Varying a nanobody against a bacterial glutaredoxin domain protein

The target is a glutaredoxin domain-containing protein from bacteria, with this sequence: MASTSTERRTSGPAKAGRKHQVLVFSTPTCSWCNREKKYLRERRVPFRDIDVSRDPQAAKDLVRRTGQMGVPVTIIDNGKPIIGFDKPQIDRLLGLGPS

The binder is a 126-residue nanobody that starts as: EVQLVESGGGVVQPGGSLRLSCAASGFTFSDYGMYWYRQAAGIERELIASIFNGGRTYYVDSVKGRFTISRDNSENTMYLQMNSLRAEDTGLYYCARTKHPGTEDFGLNPEGGLYWGQGTLVTVSS

A model of the two together, with the target as the first chain:
Amino acid sequence: MASTSTERRTSGPAKAGRKHQVLVFSTPTCSWCNREKKYLRERRVPFRDIDVSRDPQAAKDLVRRTGQMGVPVTIIDNGKPIIGFDKPQIDRLLGLGPS
Amino acid sequence: EVQLVESGGGVVQPGGSLRLSCAASGFTFSDYGMYWYRQAAGIERELIASIFNGGRTYYVDSVKGRFTISRDNSENTMYLQMNSLRAEDTGLYYCARTKHPGTEDFGLNPEGGLYWGQGTLVTVSS
Repeated sequence: MASTSTERRTSGPAKAGRKHQVLVFSTPTCSWCNREKKYLRERRVPFRDIDVSRDPQAAKDLVRRTGQMGVPVTIIDNGKPIIGFDKPQIDRLLGLGPS
Repeated sequence: EVQLVESGGGVVQPGGSLRLSCAASGFTFSDYGMYWYRQAAGIERELIASIFNGGRTYYVDSVKGRFTISRDNSENTMYLQMNSLRAEDTGLYYCARTKHPGTEDFGLNPEGGLYWGQGTLVTVSS
């Protein structure tokens, strides 16, 4: 009976590595921001990019949360903000090996 | 401990030039953004120029074209070349370091988040 396919609901494992919620606060002209985003894309890490130059509320929230106006700021799984492109800490929290 | 020491201030006639230096110690200089601020008598400090570890610079309109910020990471020193000086440039000039490495500011930086030097006085008078 070739029509029974109930086993396909579980086809394939979850993507290697645990899925994370990754937010990156950035601006388009920020060279560190572009380096971080390029790195995350190369490691195939999905992320949401929040452009603070075009979102005044996000900018105010970032300053309130971190006490400073520097970008990038990365928040992983609603954790402590990572201020600056801190590749070792990003790798550690995302379970990525050193590159 | 983080230390920032400004030097190069002095008395100069209008139209003259000065070069300020900010010597840094106690941290990995090349990892941090740096600023110049100035404070005229009776007013709050104002940001005038920024330079980040990627080399990107920023100037307020009142100094564009006259002031040039630069850095020499091998000497742990930031500079401000000030040309075409005017009486309104008189004030105490401070260097400052970003609170965190690997960042660029997206707007006016809050003073509470910076490390400051002691200042060097620039007087522009005839």

The site on the target takes in loop residues Thr29, Cys30, Gly67 to Pro72 and Ile83 to Phe85, along with helical residues such as Ser31, Trp32, Ala59 and Leu62. The nanobody meets it with its CDR2 and CDR3 loops. Numbering runs sequentially along each chain and follows no antibody scheme. Every structure and binding effect described here is computed rather than measured. Each variant is built from and compared with the working design, the best one so far.

What happens with N53F and G102H together? Binder Asn53, in CDR2, touches and hydrogen-bonds to target Trp32, while Gly102, in CDR3, pairs its backbone with that of target Phe85.

Prediction: Predicted affinity increases greatly, and both replacements enter the working design. Phe53 lies against target Ser31 and Trp32. His102 keeps the backbone pairing, adds a hydrogen bond to the Phe85 backbone and touches target Trp32, Gly84 and Phe85. Binder Arg56 also gains contact with target Thr29. Better coverage of Trp32 probably helps, though the credit cannot be divided.

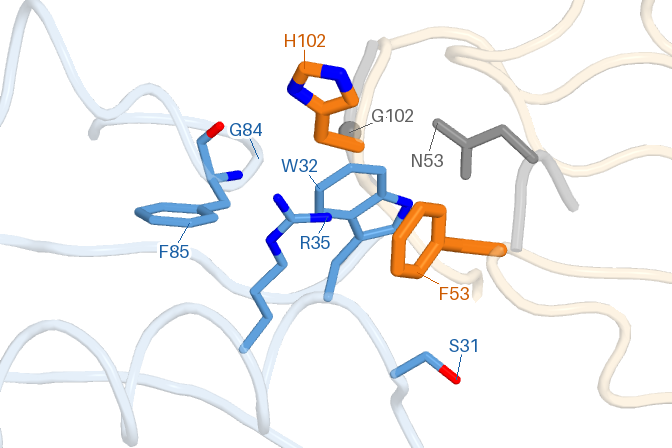
G102H and N53F, with old side chains in gray, new ones in orange and target residues, including Trp32 and Phe85, in blue. Each close-up shows one of several predicted models, with close polar atoms joined by dashes; the discussion ignores those that don't recur across predictions.

What about R56S with E104R? Binder Arg56, in CDR2, hydrogen-bonds to the backbone of target Thr29. Glu104, in CDR3, touches target Cys30 and bonds to the backbones of Ser31 and Val71.

Prediction: The pair is expected to reduce affinity sharply. The nanobody cannot be placed reliably on the target. Reversing the charge beside backbone amides may be costly, but either replacement could be responsible.

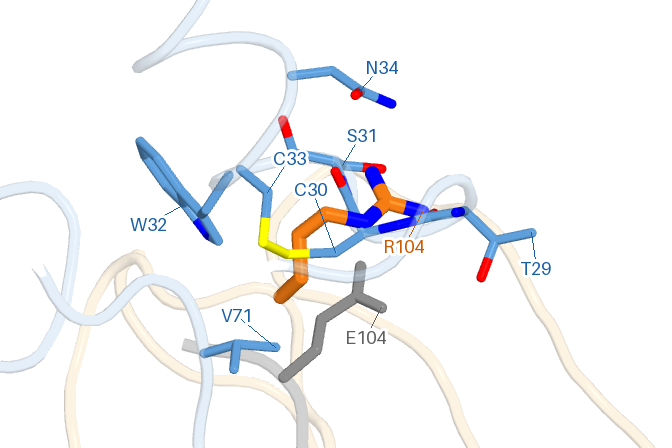
E104R laid onto the working design's pose, near target Cys30, Ser31 and Val71.

How does H102N fare? Binder His102 sits against target Trp32, Gly84 and Phe85.

Prediction: Predicted affinity decreases. Asn102 keeps the same partners and hydrogen bonds, so these do not explain the loss. A small polar amide may cover the aromatic surface less well.

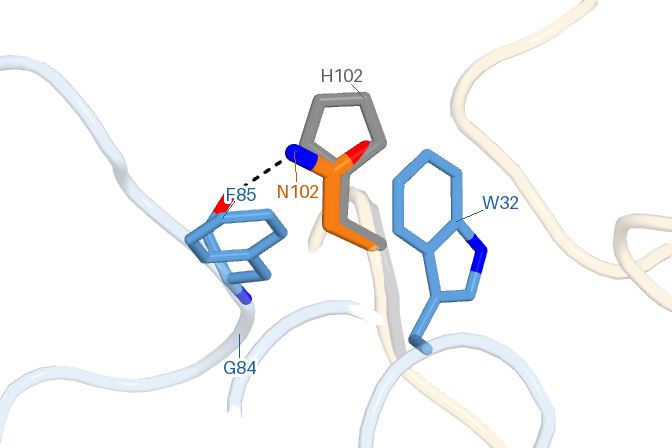
H102N beside target Trp32, Gly84 and Phe85.

What does R56Y do? Binder Arg56 rests on target Thr29 and bonds to its backbone.

Prediction: There is a large decrease in predicted affinity. Tyr56 finds no lasting contact with the target, suggesting that a rigid ring cannot reproduce arginine's flexible reach.

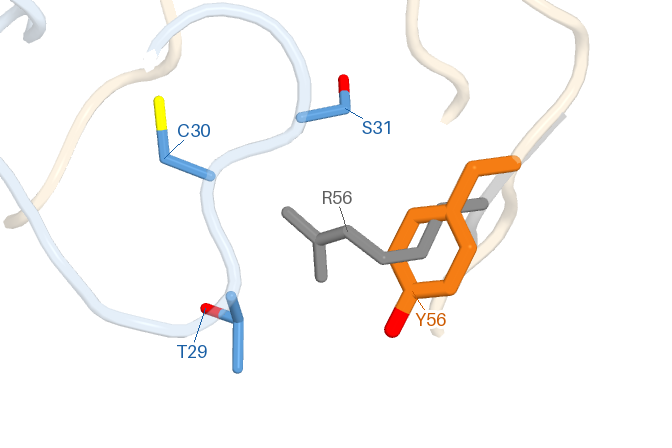
R56Y near target Thr29, Cys30 and Ser31.

What if F53I is combined with E104A? Binder Phe53 covers target Ser31 and Trp32, and Glu104 engages target Cys30, Ser31 and Val71.

Prediction: Predicted affinity decreases steeply, and no dependable arrangement of the complex emerges. Losing the aromatic ring and losing the carboxylate could both contribute.

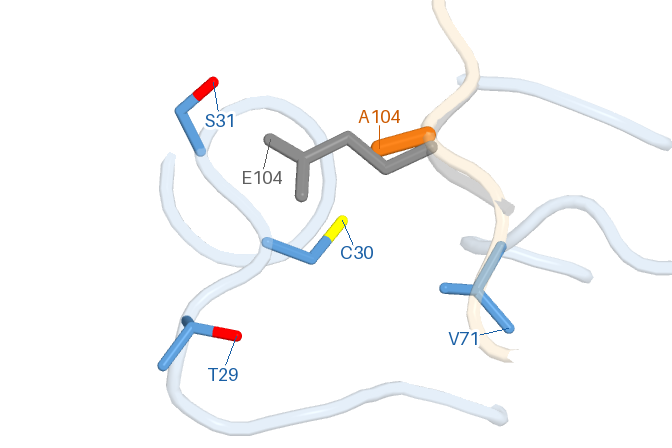
E104A with target Thr29, Cys30, Ser31 and Val71.

And H102I with T103V? Binder His102 meets target Trp32, Gly84 and Phe85, while its neighbour Thr103 meets target Gly70, Val71 and Ile83.

Prediction: This variant is expected to reduce affinity greatly. Its position on the target is uncertain. Isoleucine's branching or the missing threonine hydroxyl might disturb the loop, but the effects cannot be separated.

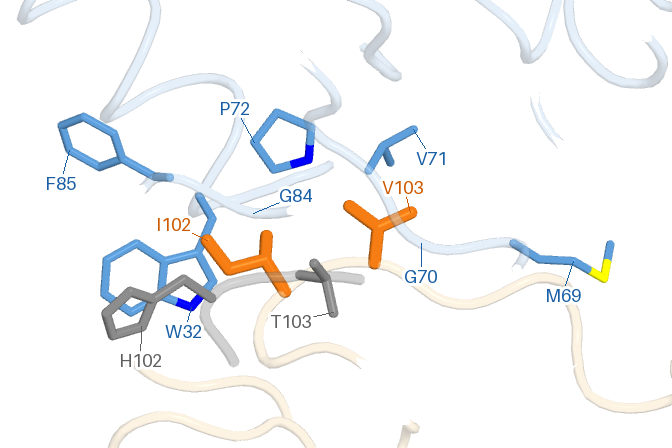
H102I and T103V laid onto the working design's pose, near target Trp32, Gly70, Val71 and Phe85.

What follows from H100T? Binder His100, in CDR3, spans target Gln68 and Ile83.

Prediction: Predicted affinity decreases by a wide margin. Thr100 touches only Ile83 and is probably too short to bridge the two target loops.

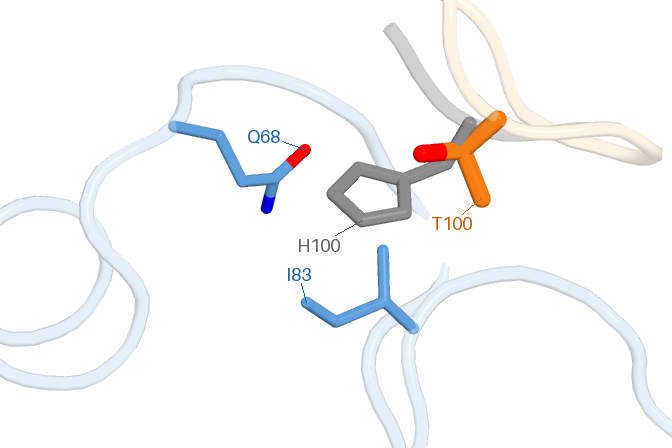
H100T beside target Gln68 and Ile83.

How does H102Q compare? Binder His102 contacts target Trp32, Gly84 and Phe85, with hydrogen bonds to the Phe85 backbone.

Prediction: Glutamine is expected to reduce affinity. It keeps Trp32, Phe85 and the backbone pairing, but loses Gly84 and the additional hydrogen bond. As with asparagine, an amide may be too polar for this patch.

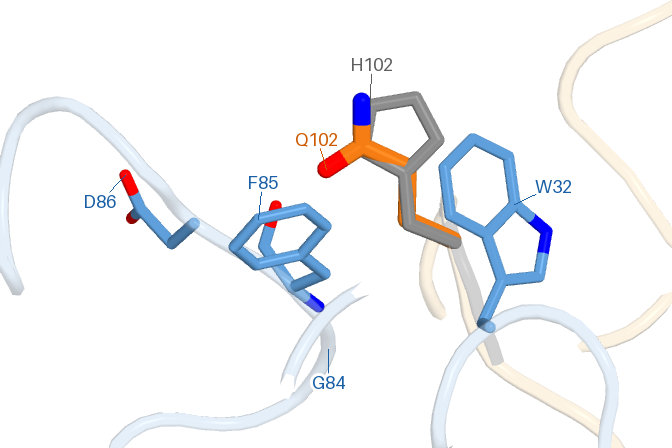
H102Q near target Trp32, Gly84, Phe85 and Asp86.

What is the effect of T103Y? Binder Thr103 fits against target Gly70, Val71 and Ile83.

Prediction: Predicted affinity decreases. Tyr103 gains a hydrogen bond to target Gln68 but leaves Val71. Binder Arg56, His100 and Asp105 also lose their packing against target Thr29, Gln68 and Met69, respectively, so the bulky ring probably unsettles the surrounding fit.

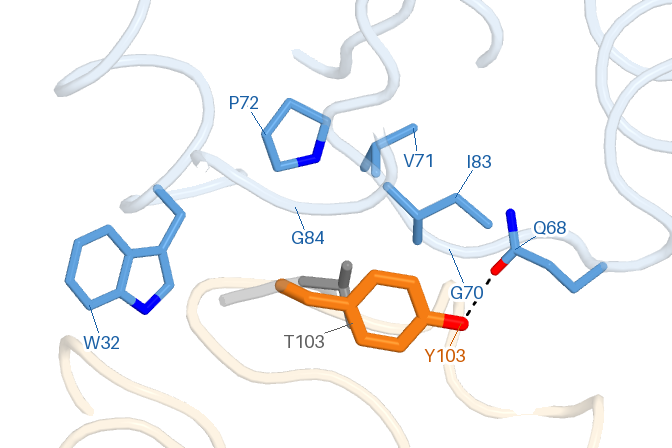
T103Y among target Gln68, Gly70, Val71 and Ile83.

What about N109R? Binder Asn109, in CDR3, only grazes target Met69.

Prediction: Predicted affinity is essentially unchanged, and the working design keeps Asn109. Arg109 makes fuller contact with Met69, which apparently adds little to a residue that is already well covered.

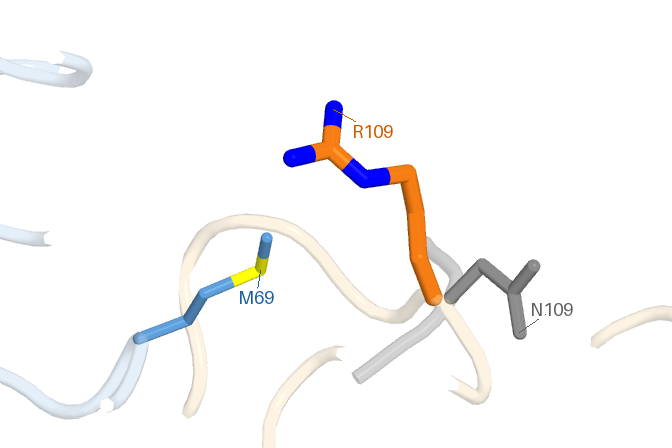
N109R beside target Met69.

What does F53I do alone? Binder Phe53 lies over target Ser31 and Trp32.

Prediction: The replacement is expected to reduce affinity. Ile53 just brushes those residues, and binder Arg56 loses its bond to target Thr29. A flat ring likely suits Trp32 better. The loss was larger when E104A accompanied this replacement, which suggests that binder Glu104 matters in its own right.

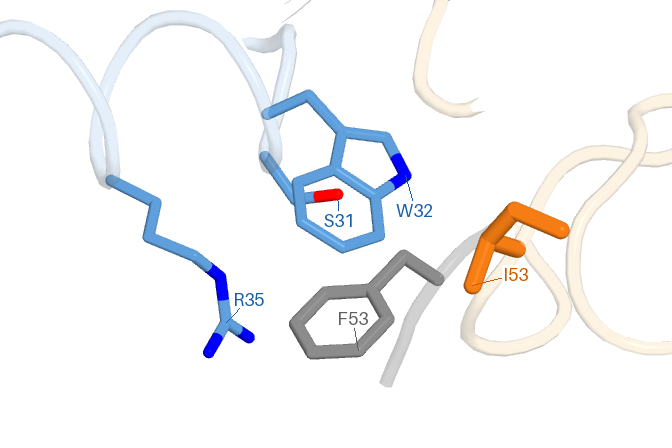
F53I near target Ser31, Trp32 and Arg35.

How do R56T and E104Y fare together? Binder Arg56 bonds to target Thr29, while Glu104 touches target Cys30 and bonds to Ser31 and Val71.

Prediction: Predicted affinity decreases sharply, with the complex too uncertain for contacts to be read. Both side chains that bond to the target backbone around Cys30 are gone, a plausible cause.

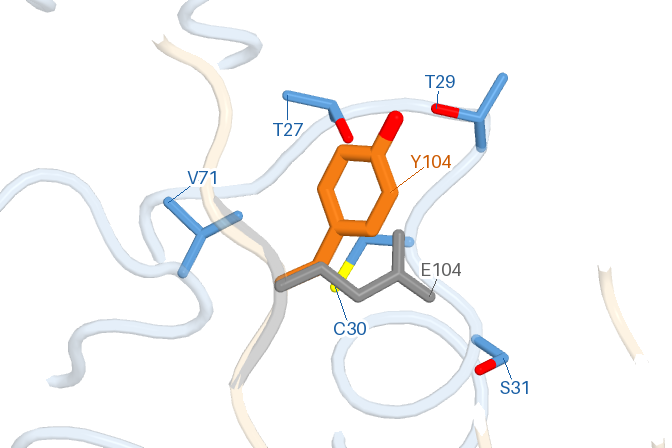
E104Y with target Thr29, Cys30, Ser31 and Val71.

What happens with F106L? Binder Phe106, in CDR3, sits among target Val52, Ala59, Leu62, Met69 and Val71, pairing its backbone with that of Met69.

Prediction: Leucine is expected to reduce affinity. It touches only Met69 and loses the backbone pairing. Although hydrophobic, it seems too small to fill this pocket.

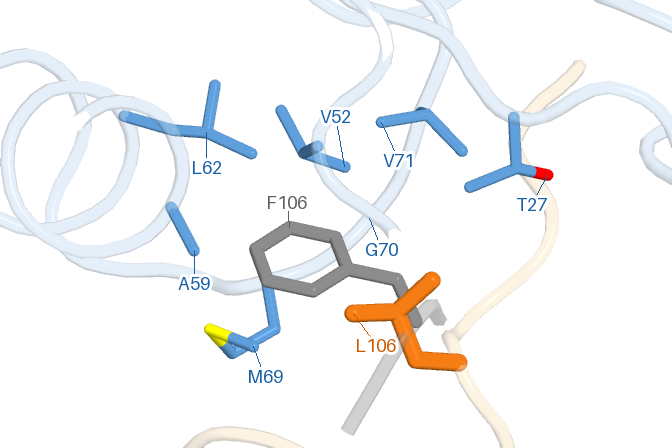
F106L among target Val52, Ala59, Leu62, Met69 and Val71.

And G113Y? Binder Gly113, in CDR3, has no consistent contact with the target.

Prediction: Predicted affinity increases, and G113Y joins the working design. Tyr113 lies across target Val63, Gly67, Gln68 and Met69, and binder Lys99 gains a hydrogen bond to the Gly67 backbone. The ring likely helps by extending the interface.

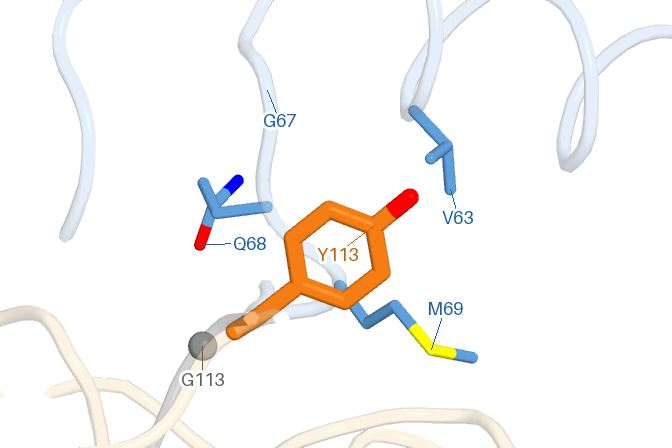
G113Y beside target Val63, Gly67, Gln68 and Met69.

What comes of F53A with F106Y? Binder Phe53 now touches target Trp32 and Arg35, and Phe106 touches target Val52, Ala59, Val63, Met69 and Val71.

Prediction: Together they are expected to reduce affinity. Ala53 retains only Trp32, while Tyr106 stays in the pocket and bonds to the Ala59 backbone. The cost could lie in the missing ring, in burying a hydroxyl, or in both.

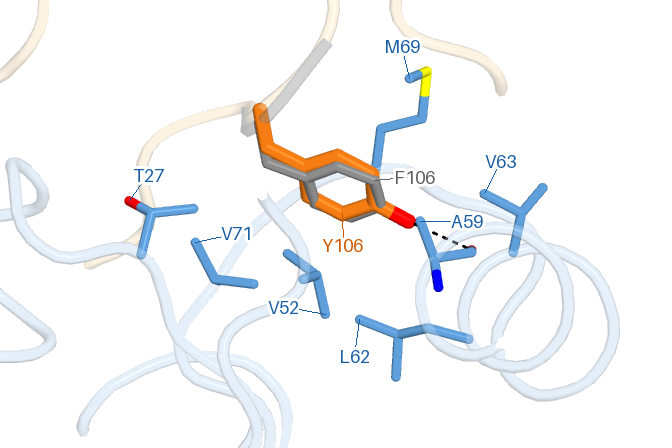
F106Y among target Val52, Ala59, Leu62, Met69 and Val71.

How does H102M fare? Binder His102 rests on target Trp32, Gly84 and Phe85 and bonds to the Phe85 backbone.

Prediction: Methionine is expected to enhance affinity and is carried into the working design. It keeps Trp32, Phe85 and the backbone pairing, though the Gly84 contact and additional hydrogen bond disappear, as does the bond from binder Glu104 to target Ser31. Glutamine has the same partners with the opposite outcome, so methionine's nonpolar character is the likely advantage.

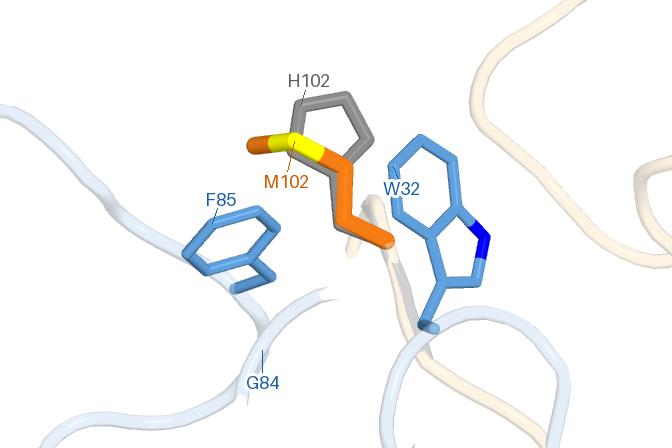
H102M beside target Trp32, Gly84 and Phe85.

What if F106M is paired with Y113L? Binder Phe106 fills the hydrophobic pocket, and Tyr113 covers target Val63 and Gly67 to Met69.

Prediction: Predicted affinity decreases greatly. Neither new residue stays in contact with the target, and binder Lys99 and Asp105 lose their bonds to target Gly67 and Gly70. Removing both rings probably releases this part of CDR3.

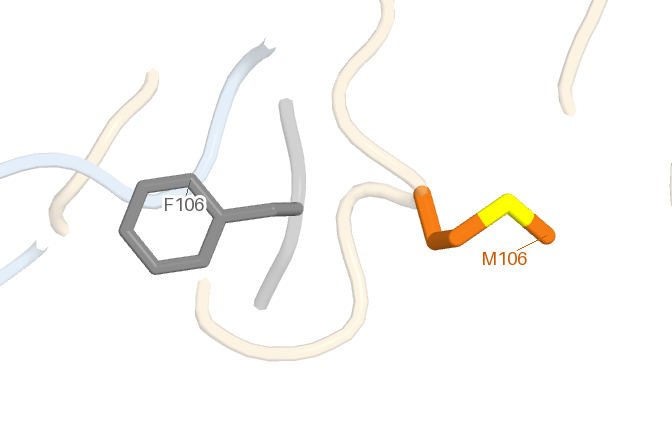
F106M, with the working design laid onto the variant's pose and no target residues drawn.

What does G107N do? Binder Gly107, in CDR3, makes only glancing contact with target Met69.

Prediction: Predicted affinity holds about level, so Gly107 stays. Asn107 settles against Met69, but as at binder position 109, that extra contact appears to be worth little.

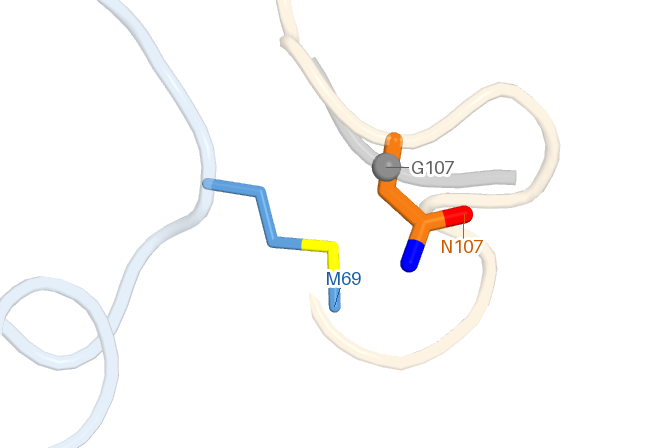
G107N beside target Met69.

What about D105L with Y113M? Binder Asp105, in CDR3, touches target Met69 and bonds to the Gly70 backbone, while Tyr113 reaches target Val63, Gly67, Gln68 and Met69.

Prediction: Predicted affinity decreases. Leu105 keeps Met69 without the hydrogen bond, and Met113 no longer reaches Val63. Either loss might outweigh the bonds that binder Glu104 regains with target Ser31.

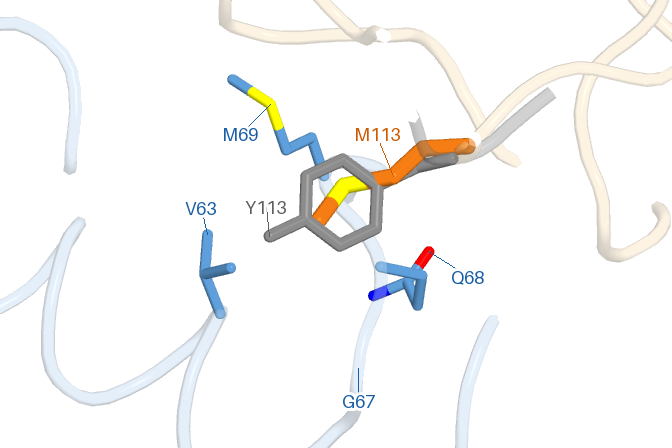
Y113M near target Val63, Gly67, Gln68 and Met69.

The best design overall carries N53F, G102M and G113Y, and its predicted affinity is far above that of the start. Its sequence is: EVQLVESGGGVVQPGGSLRLSCAASGFTFSDYGMYWYRQAAGIERELIASIFFGGRTYYVDSVKGRFTISRDNSENTMYLQMNSLRAEDTGLYYCARTKHPMTEDFGLNPEGYLYWGQGTLVTVSS

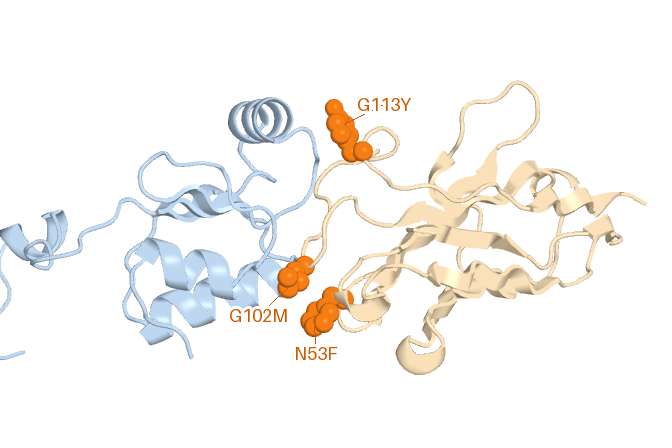
The whole final complex, with the target in pale blue, the binder in pale orange and the side chains from N53F, G102M and G113Y as orange spheres.

What does this target want from a binder? The predictions favor broad, largely nonpolar packing in two areas. Around target Trp32 and Phe85, they favor an aromatic ring at binder position 53 and a flexible, nonpolar methionine at 102. Around target Met69, they favor Phe106 in the hydrophobic pocket and Tyr113 across the adjoining surface. They also favor keeping binder Arg56 to reach target Thr29, His100 to bridge target Gln68 and Ile83, a compact Thr103, and Glu104 beside target Cys30, although the evidence for Glu104 comes only from paired replacements.

The predictions weigh against amides at binder position 102, tyrosine at 56 or 103, a short side chain at 100, and trading the rings at 53, 106 and 113 for nonaromatic side chains. Extra contact with target Met69 from binder positions 107 or 109 brings no clear predicted gain.